# Shaping a minibinder against a sigma-70 factor

The target was an RNA polymerase sigma-70 factor from Chitinophaga, a member of the protein family that directs bacterial RNA polymerase to promoters. The site was a helical surface, with a patch of aromatic and aliphatic side chains bordered by charged ones.

Target sequence: MQETPFSLEQFELLFKEHFKQLALLAYSVVKDKDVAKDIVQEFFVKFWETQHTIQLRGAFDSYAARAVKNRSLNYLASQEVKDRHQQLFAAMTPDDPDMDHADREQFYQRLSHAIDCMPEQRRRVFLMSAADNMKYADIARELNISVNTVKFHIKAAYVFLRNESFVPLWACITWALQSFF

Starting binder, 92 residues: SSPKMRAIDREADMLAEKRQQLLDKIKALAKKTDEGSKATMRALKIILLYFLDEKIKELKADAAAASGKDKAKIEKYIKDFQGMRAEAEAVN

The predicted pose of the binder on its target:
Amino acid sequence: MQETPFSLEQFELLFKEHFKQLALLAYSVVKDKDVAKDIVQEFFVKFWETQHTIQLRGAFDSYAARAVKNRSLNYLASQEVKDRHQQLFAAMTPDDPDMDHADREQFYQRLSHAIDCMPEQRRRVFLMSAADNMKYADIARELNISVNTVKFHIKAAYVFLRNESFVPLWACITWALQSFF
Amino acid sequence: SSPKMRAIDREADMLAEKRQQLLDKIKALAKKTDEGSKATMRALKIILLYFLDEKIKELKADAAAASGKDKAKIEKYIKDFQGMRAEAEAVN
Repeated sequence: MQETPFSLEQFELLFKEHFKQLALLAYSVVKDKDVAKDIVQEFFVKFWETQHTIQLRGAFDSYAARAVKNRSLNYLASQEVKDRHQQLFAAMTPDDPDMDHADREQFYQRLSHAIDCMPEQRRRVFLMSAADNMKYADIARELNISVNTVKFHIKAAYVFLRNESFVPLWACITWALQSFF
Repeated sequence: SSPKMRAIDREADMLAEKRQQLLDKIKALAKKTDEGSKATMRALKIILLYFLDEKIKELKADAAAASGKDKAKIEKYIKDFQGMRAEAEAVN
């Protein structure tokens, strides 16, 4: 059953009617009220922007609950990757007691420069995977390319970053392996 | 500072950044002339104003329960979010 596109008036009613219960659902997963509200905010922004491509099989409630739960679970997975990256970085840092804020800033700026040196589509695919924690299938769909092309860009990005040698490559590899699997 | 005040500080800083990002997107859409961009701007504005109103209400309750420096700091956050709300509401 197709109920899109919604008018602005219909969208406002849907948002106000469902926001609280969706926020409670997200909260049950992420255990943080502000993160939960942000997840619901992002759901409604995306819903409005993509409503022409969505085929609702049933009531809006079922669709929205599934989407918010999936976004909440993706948030948790992203936080686990960031936590592991910070733990791995901290384990490497104890062998450099003289590193200060300027050295850490310079290190991150070198990483940013290396990413910027990638060809545009490779960089875009890499950031969608590593920064946005998108699954390869979702990246492929968003960019209208094959999953194999996404995998190729990801592997090429890691080869490039490893060849630059000034980046803690295991952190980048960890992010990619989580996204790859 | 108290655990409650530290939580309020962290949440206010994090939400100000998130809400500013949405406001920036709304402003960018408002510069476009096509009907789809204007409709999207209005939809995002509905979302932003709702979240700002909810946060301001929460902070006002926190301020009513606080005193001294903590109350003054919470009142500054309220003023900052009210300013953002006014800016968002003015976007056409």

All structures and binding outcomes described here were computed rather than measured. Each step made one or two changes to the running best, initially the starting binder, and a variant took its place only if it was predicted to bind better.

## The aromatic patch and its polar border

The opening step, I47W, changed a residue in the binder's second helix. For this variant, the predicted strength of binding shrank sharply. Ile47 had nestled among the target's Phe11, Phe15, Gln41, Phe44 and Val45, whereas the tryptophan variant could not be placed reliably on the target. A pocket that suited a compact, branched side chain probably had no room for a rigid double ring.

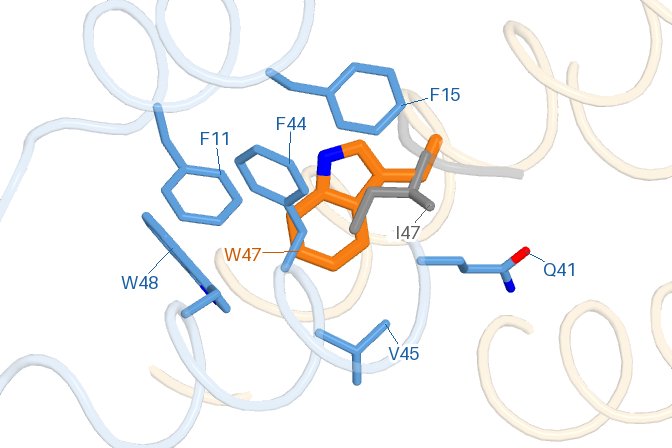
I47W, with the old side chain in gray, the new one in orange, and target residues Phe11, Phe15, Gln41, Phe44, Val45 and Trp48 in blue. These views use one predicted model apiece and draw its polar contacts as dashes; the text goes by what most predictions agree on, which may be fewer bonds.

With K25R, in the first helix, the binder was predicted to hold the target about as before. Arginine kept the salt bridge that Lys25 had made with the target's Glu49, as one long, positive side chain often can for another. Elsewhere, binder Arg19 lost its bridge to target Asp38 at no evident net cost. Lysine stayed.

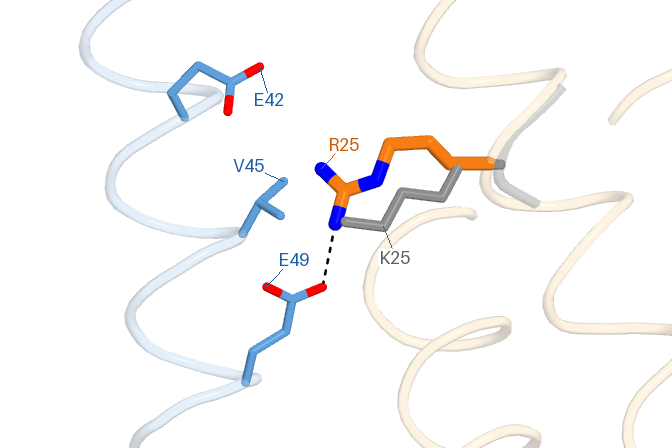
K25R beside target residues Glu42, Val45 and Glu49.

According to the model, L22N, one turn away, probably impaired recognition of the target. Leu22 had rested against the target's Gln41, which asparagine hardly reached. Binder Ile47 also lost contact with target Val45, although binder Lys18 gained a salt bridge to Asp38. The lost nonpolar packing seems to have been worth more than the new charge pair.

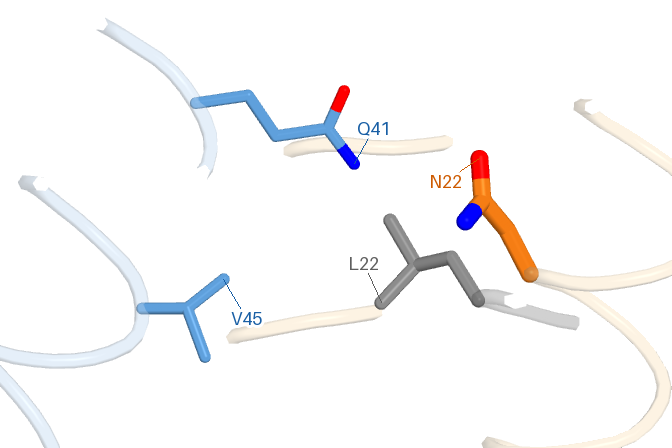
L22N with target residues Gln41 and Val45.

The next step paired R19S in the first helix with K79A in the third. Predicted affinity stood about level with that of the running best, and neither change was kept. Serine gave up Arg19's salt bridge to target Asp38 and its hydrogen bond to Gln41, and binder Leu22 slipped off Gln41 too. Position 79 made no lasting contact in either form. Arg19's polar bonds apparently added little, perhaps because water competes well for such partners, though an offsetting effect of K79A could not be excluded.

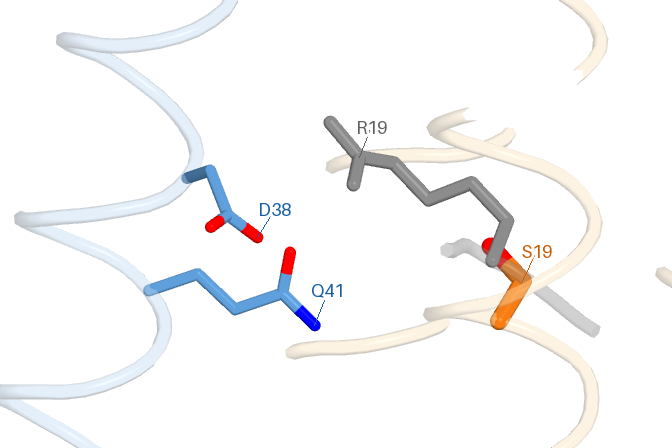
R19S with target residues Asp38 and Gln41.

Under K25L, interaction with the target was expected to be strongly disfavoured. Leucine could not replace the salt bridge to target Glu49, and no dependable bound arrangement emerged. Read alongside the tolerated arginine, this suggested that position 25 needed a positive charge on a long side chain.

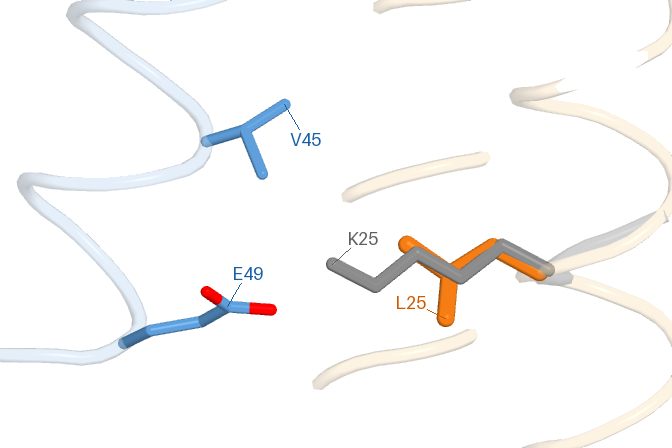
K25L laid onto the earlier design's pose, with target residues Val45 and Glu49.

When R19M was set against the running best, its computed binding was inferior. Methionine lacked the charged group that had engaged target Asp38 and Gln41, and the variant's position on the target was uncertain. Yet the serine variant had shed the same bonds without apparent harm, so the contacts did not explain this result.

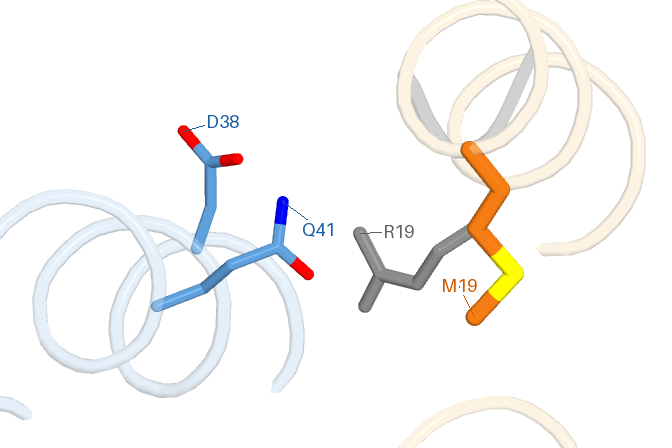
R19M with target residues Asp38 and Gln41.

## The second helix against target Phe15 and Phe19

For F51L, in the second helix, the predicted strength of binding grew, and the variant became the running best. Phe51 had lain against the target's Phe15, Phe19, Lys37 and Gln41, while leucine touched only Phe19 and Gln41. Around it, binder Tyr50 reached target Lys16, the salt bridge to target Asp38 passed from Arg19 to Lys18, and binder Ile47 lost contact with Gln41. A smaller hydrophobic side chain may have let the helices settle more comfortably, even though it touched less of the target itself.

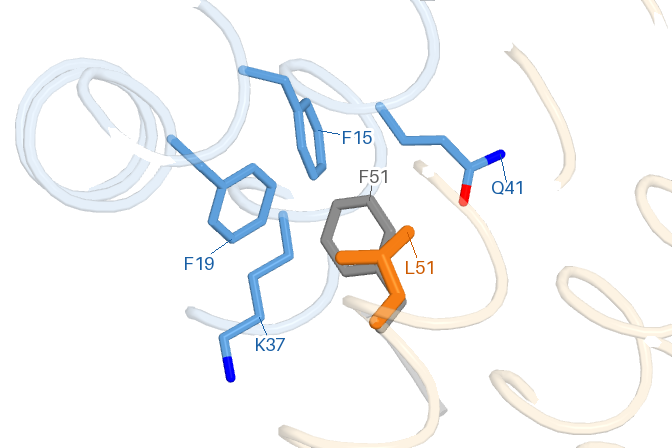
F51L among target residues Phe15, Phe19, Lys37 and Gln41.

Once I47Y was added, the binder was predicted to hold the target far more loosely. Ile47 had been seated against target Phe11, Phe15, Phe44 and Val45, and with tyrosine the model found no convincing complex. As with tryptophan, crowding was the likely cause: a pocket lined with aromatic rings need not have space for another.

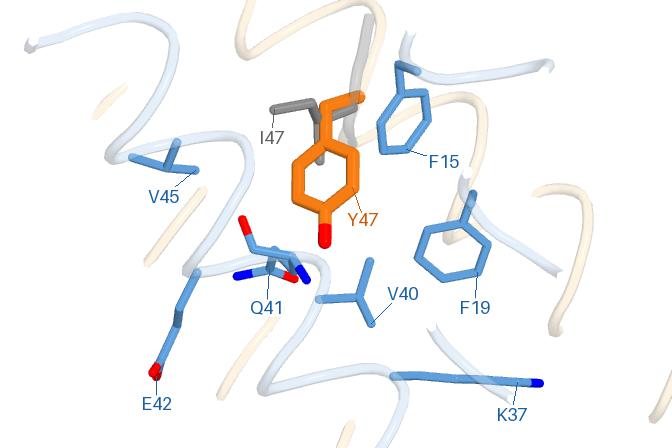
I47Y laid onto the earlier design's pose, with target residues including Phe15, Phe19, Gln41 and Val45.

## The edges at target Asp34 and Trp48

Per the model, E11F and L22F, made together in the first helix, probably impaired recognition. Glu11 had formed a salt bridge with target Lys33 while lying against the similarly charged Asp34, and phenylalanine there only grazed Asp34. Phe22 kept the contact with target Gln41 and added Val45. Binder Arg19 regained its bridge to Asp38 and Ile47 its contact with Gln41, but binder Glu58 came near the negative Asp34. With both changes present, the loss could not be assigned to either.

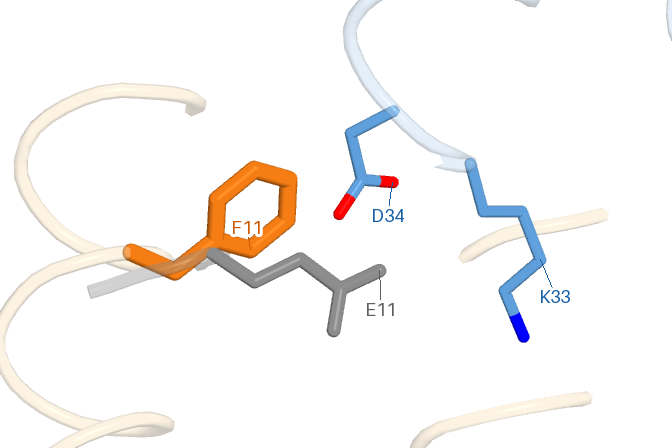
E11F with target residues Lys33 and Asp34.

After M14F in the first helix and A39Q in the second, predicted affinity stood above that of the running best, and both were carried forward. Met14 had touched only the target's Asp34, whereas Phe14 spread across Asp34, Val35 and Asp38. Position 39 merely brushed target Leu8 and Trp48, before and after. Binder Ile47 recovered its contact with Gln41, and Lys18 lost its bridge to Asp38. The ring's broader footprint was a tempting explanation, but this step could not separate the two changes.

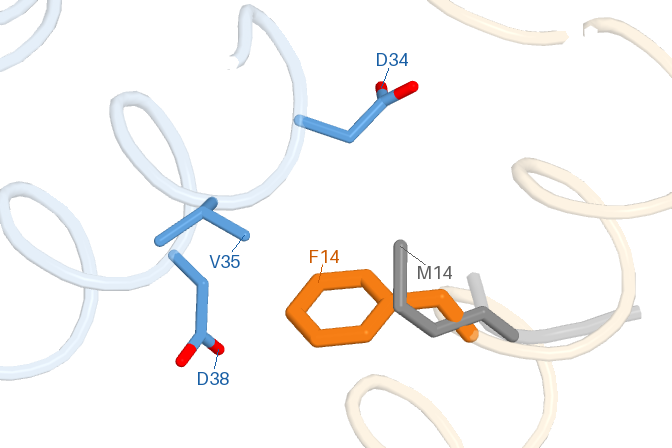
M14F with target residues Asp34, Val35 and Asp38.

With A43S, in the second helix, the modelled interaction was disfavoured. Alanine and serine both sat against the target's Phe11 and Trp48, so the contacts alone offered no reason. Plausibly, the hydroxyl paid a price for leaving water without finding a hydrogen-bond partner between the rings.

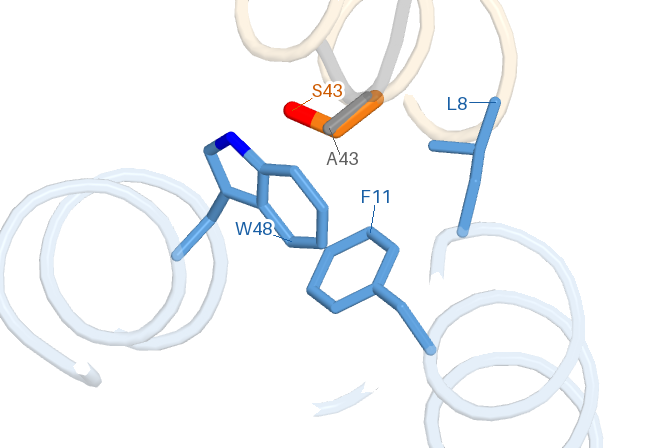
A43S with target residues Leu8, Phe11 and Trp48.

E11G was compared with the running best, and its predicted binding proved superior, so it was kept. By this stage Glu11 had no bridge to target Lys33 but still pressed against Asp34. Glycine scarcely met that residue, and binder Leu51 gained contact with target Phe15. Relief of charge repulsion may have outweighed glycine's usual cost in a helix. Phenylalanine had removed the charge as well, but it had brought extra bulk and come paired with L22F.

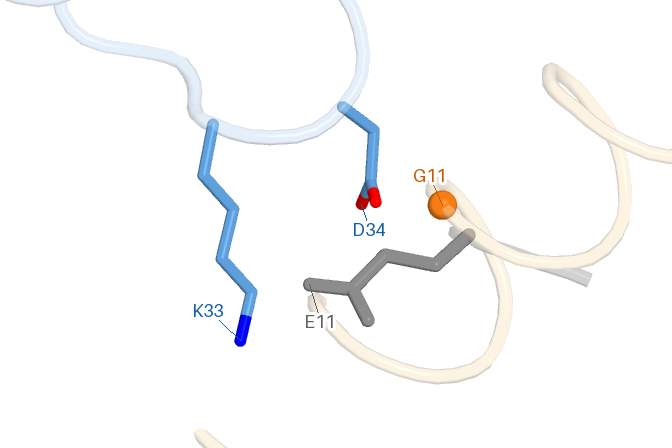
E11G with target residues Lys33 and Asp34.

For F14M, which restored the starting residue, the predicted strength of binding persisted. Methionine touched target Asp34 and Val35 but let go of Asp38. With Gly11 and Gln39 present, then, the ring appeared dispensable, a reason for caution in crediting it with the earlier paired gain. The running best retained Phe14.

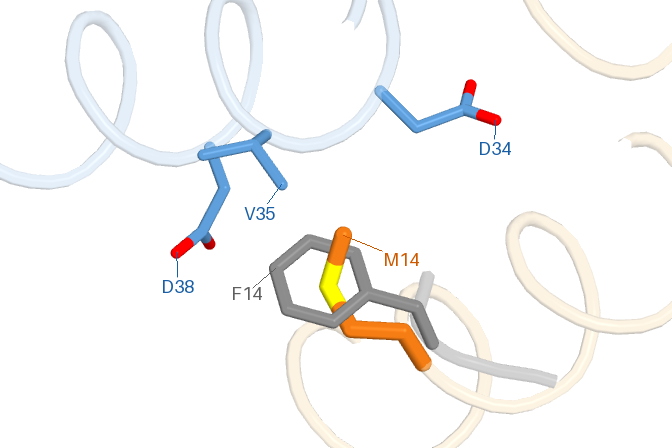
F14M with target residues Asp34, Val35 and Asp38.

With F14Y, the binder was expected to bind much as before. Tyrosine preserved the packing against target Asp34, Val35 and Asp38 and added a hydrogen bond to Asp38. That bond probably did little more than replace bonds to water, and the change was not adopted.

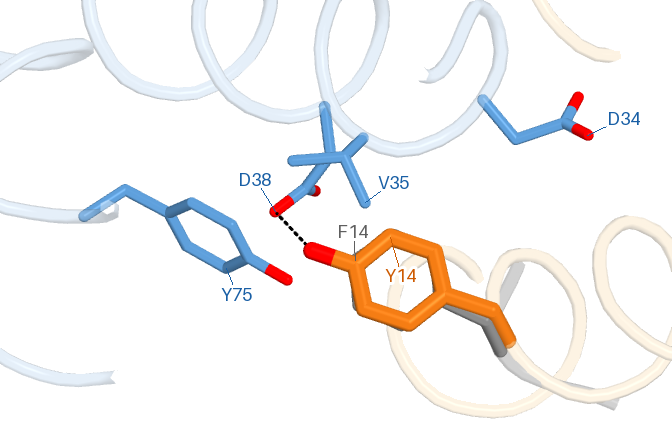
F14Y with target residues Asp34, Val35, Asp38 and Tyr75.

In the model, T40V, in the second helix, probably weakened recognition of the target. Thr40 had both leaned on the target's Trp48 and hydrogen-bonded to it. Valine, similar in shape but lacking the hydroxyl, kept only the packing, and a new backbone hydrogen bond between binder Gln39 and Trp48 did not appear to compensate. Such a close match in shape pointed to the hydroxyl as the useful part.

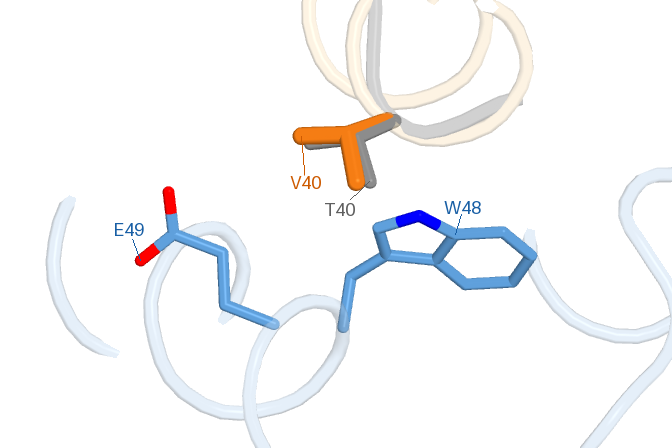
T40V with target residues Trp48 and Glu49.

## The binder's tail and the rim near target Lys16

Computed affinity after N92Q stood level with that of the running best. Neither amide made lasting contact with the target from this loop position at the end of the binder, and asparagine remained.

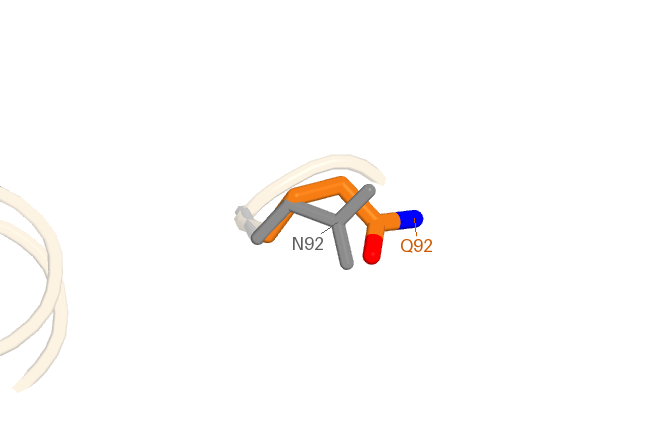
N92Q, with no target residue near enough to be drawn.

Under Y50D, in the second helix, interaction with the target was predicted to be disfavoured. Tyr50 had covered the target's Phe15, Lys16 and Phe19, while aspartate reached only Phe15. The likely costs were the loss of a broad packing surface and the placing of a charge beside hydrophobic rings.

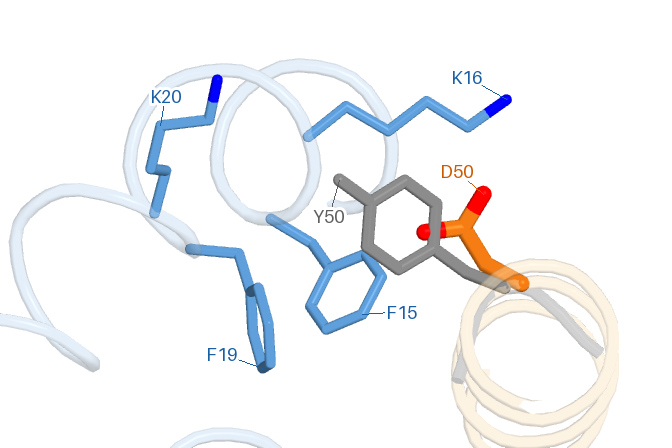
Y50D with target residues Phe15, Lys16, Phe19 and Lys20.

## The whole interface

The best design overall carried E11G, M14F, A39Q and F51L. It was predicted to bind far better than the starting binder, and its interface was modelled with confidence.

Its sequence: SSPKMRAIDRGADFLAEKRQQLLDKIKALAKKTDEGSKQTMRALKIILLYLLDEKIKELKADAAAASGKDKAKIEKYIKDFQGMRAEAEAVN

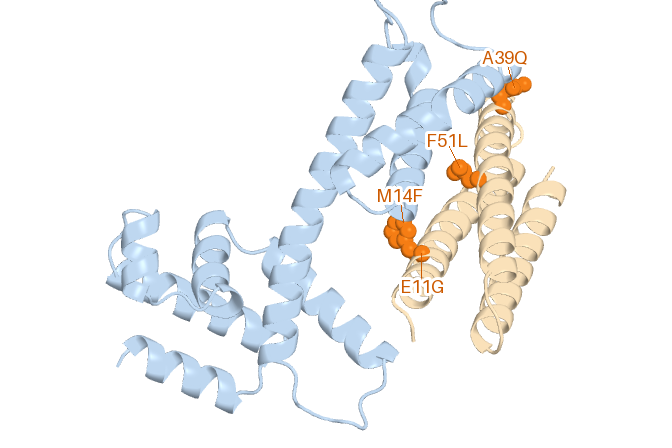
The final complex, with the target in pale blue, the binder in pale orange, and side chains that differ from the start as orange spheres.

The predictions favoured a binder whose second helix fitted closely onto the target's aromatic patch. That meant isoleucine at position 47, alanine at 43 against target Phe11 and Trp48, leucine over phenylalanine at 51, and a broad side chain such as tyrosine at 50. Beside this core, they favoured a threonine hydroxyl at 40 for target Trp48, and lysine or arginine at 25 for target Glu49.

Along the rest of the first helix, the predictions preferred leucine at 22 and glycine over glutamate at 11, next to target Asp34. Position 14 accepted methionine, phenylalanine or tyrosine about equally. The choices to avoid, by the same predictions, were above all a large aromatic ring at 47 and the loss of positive charge at 25, followed by serine at 43, aspartate at 50, valine at 40, asparagine at 22 and methionine at 19.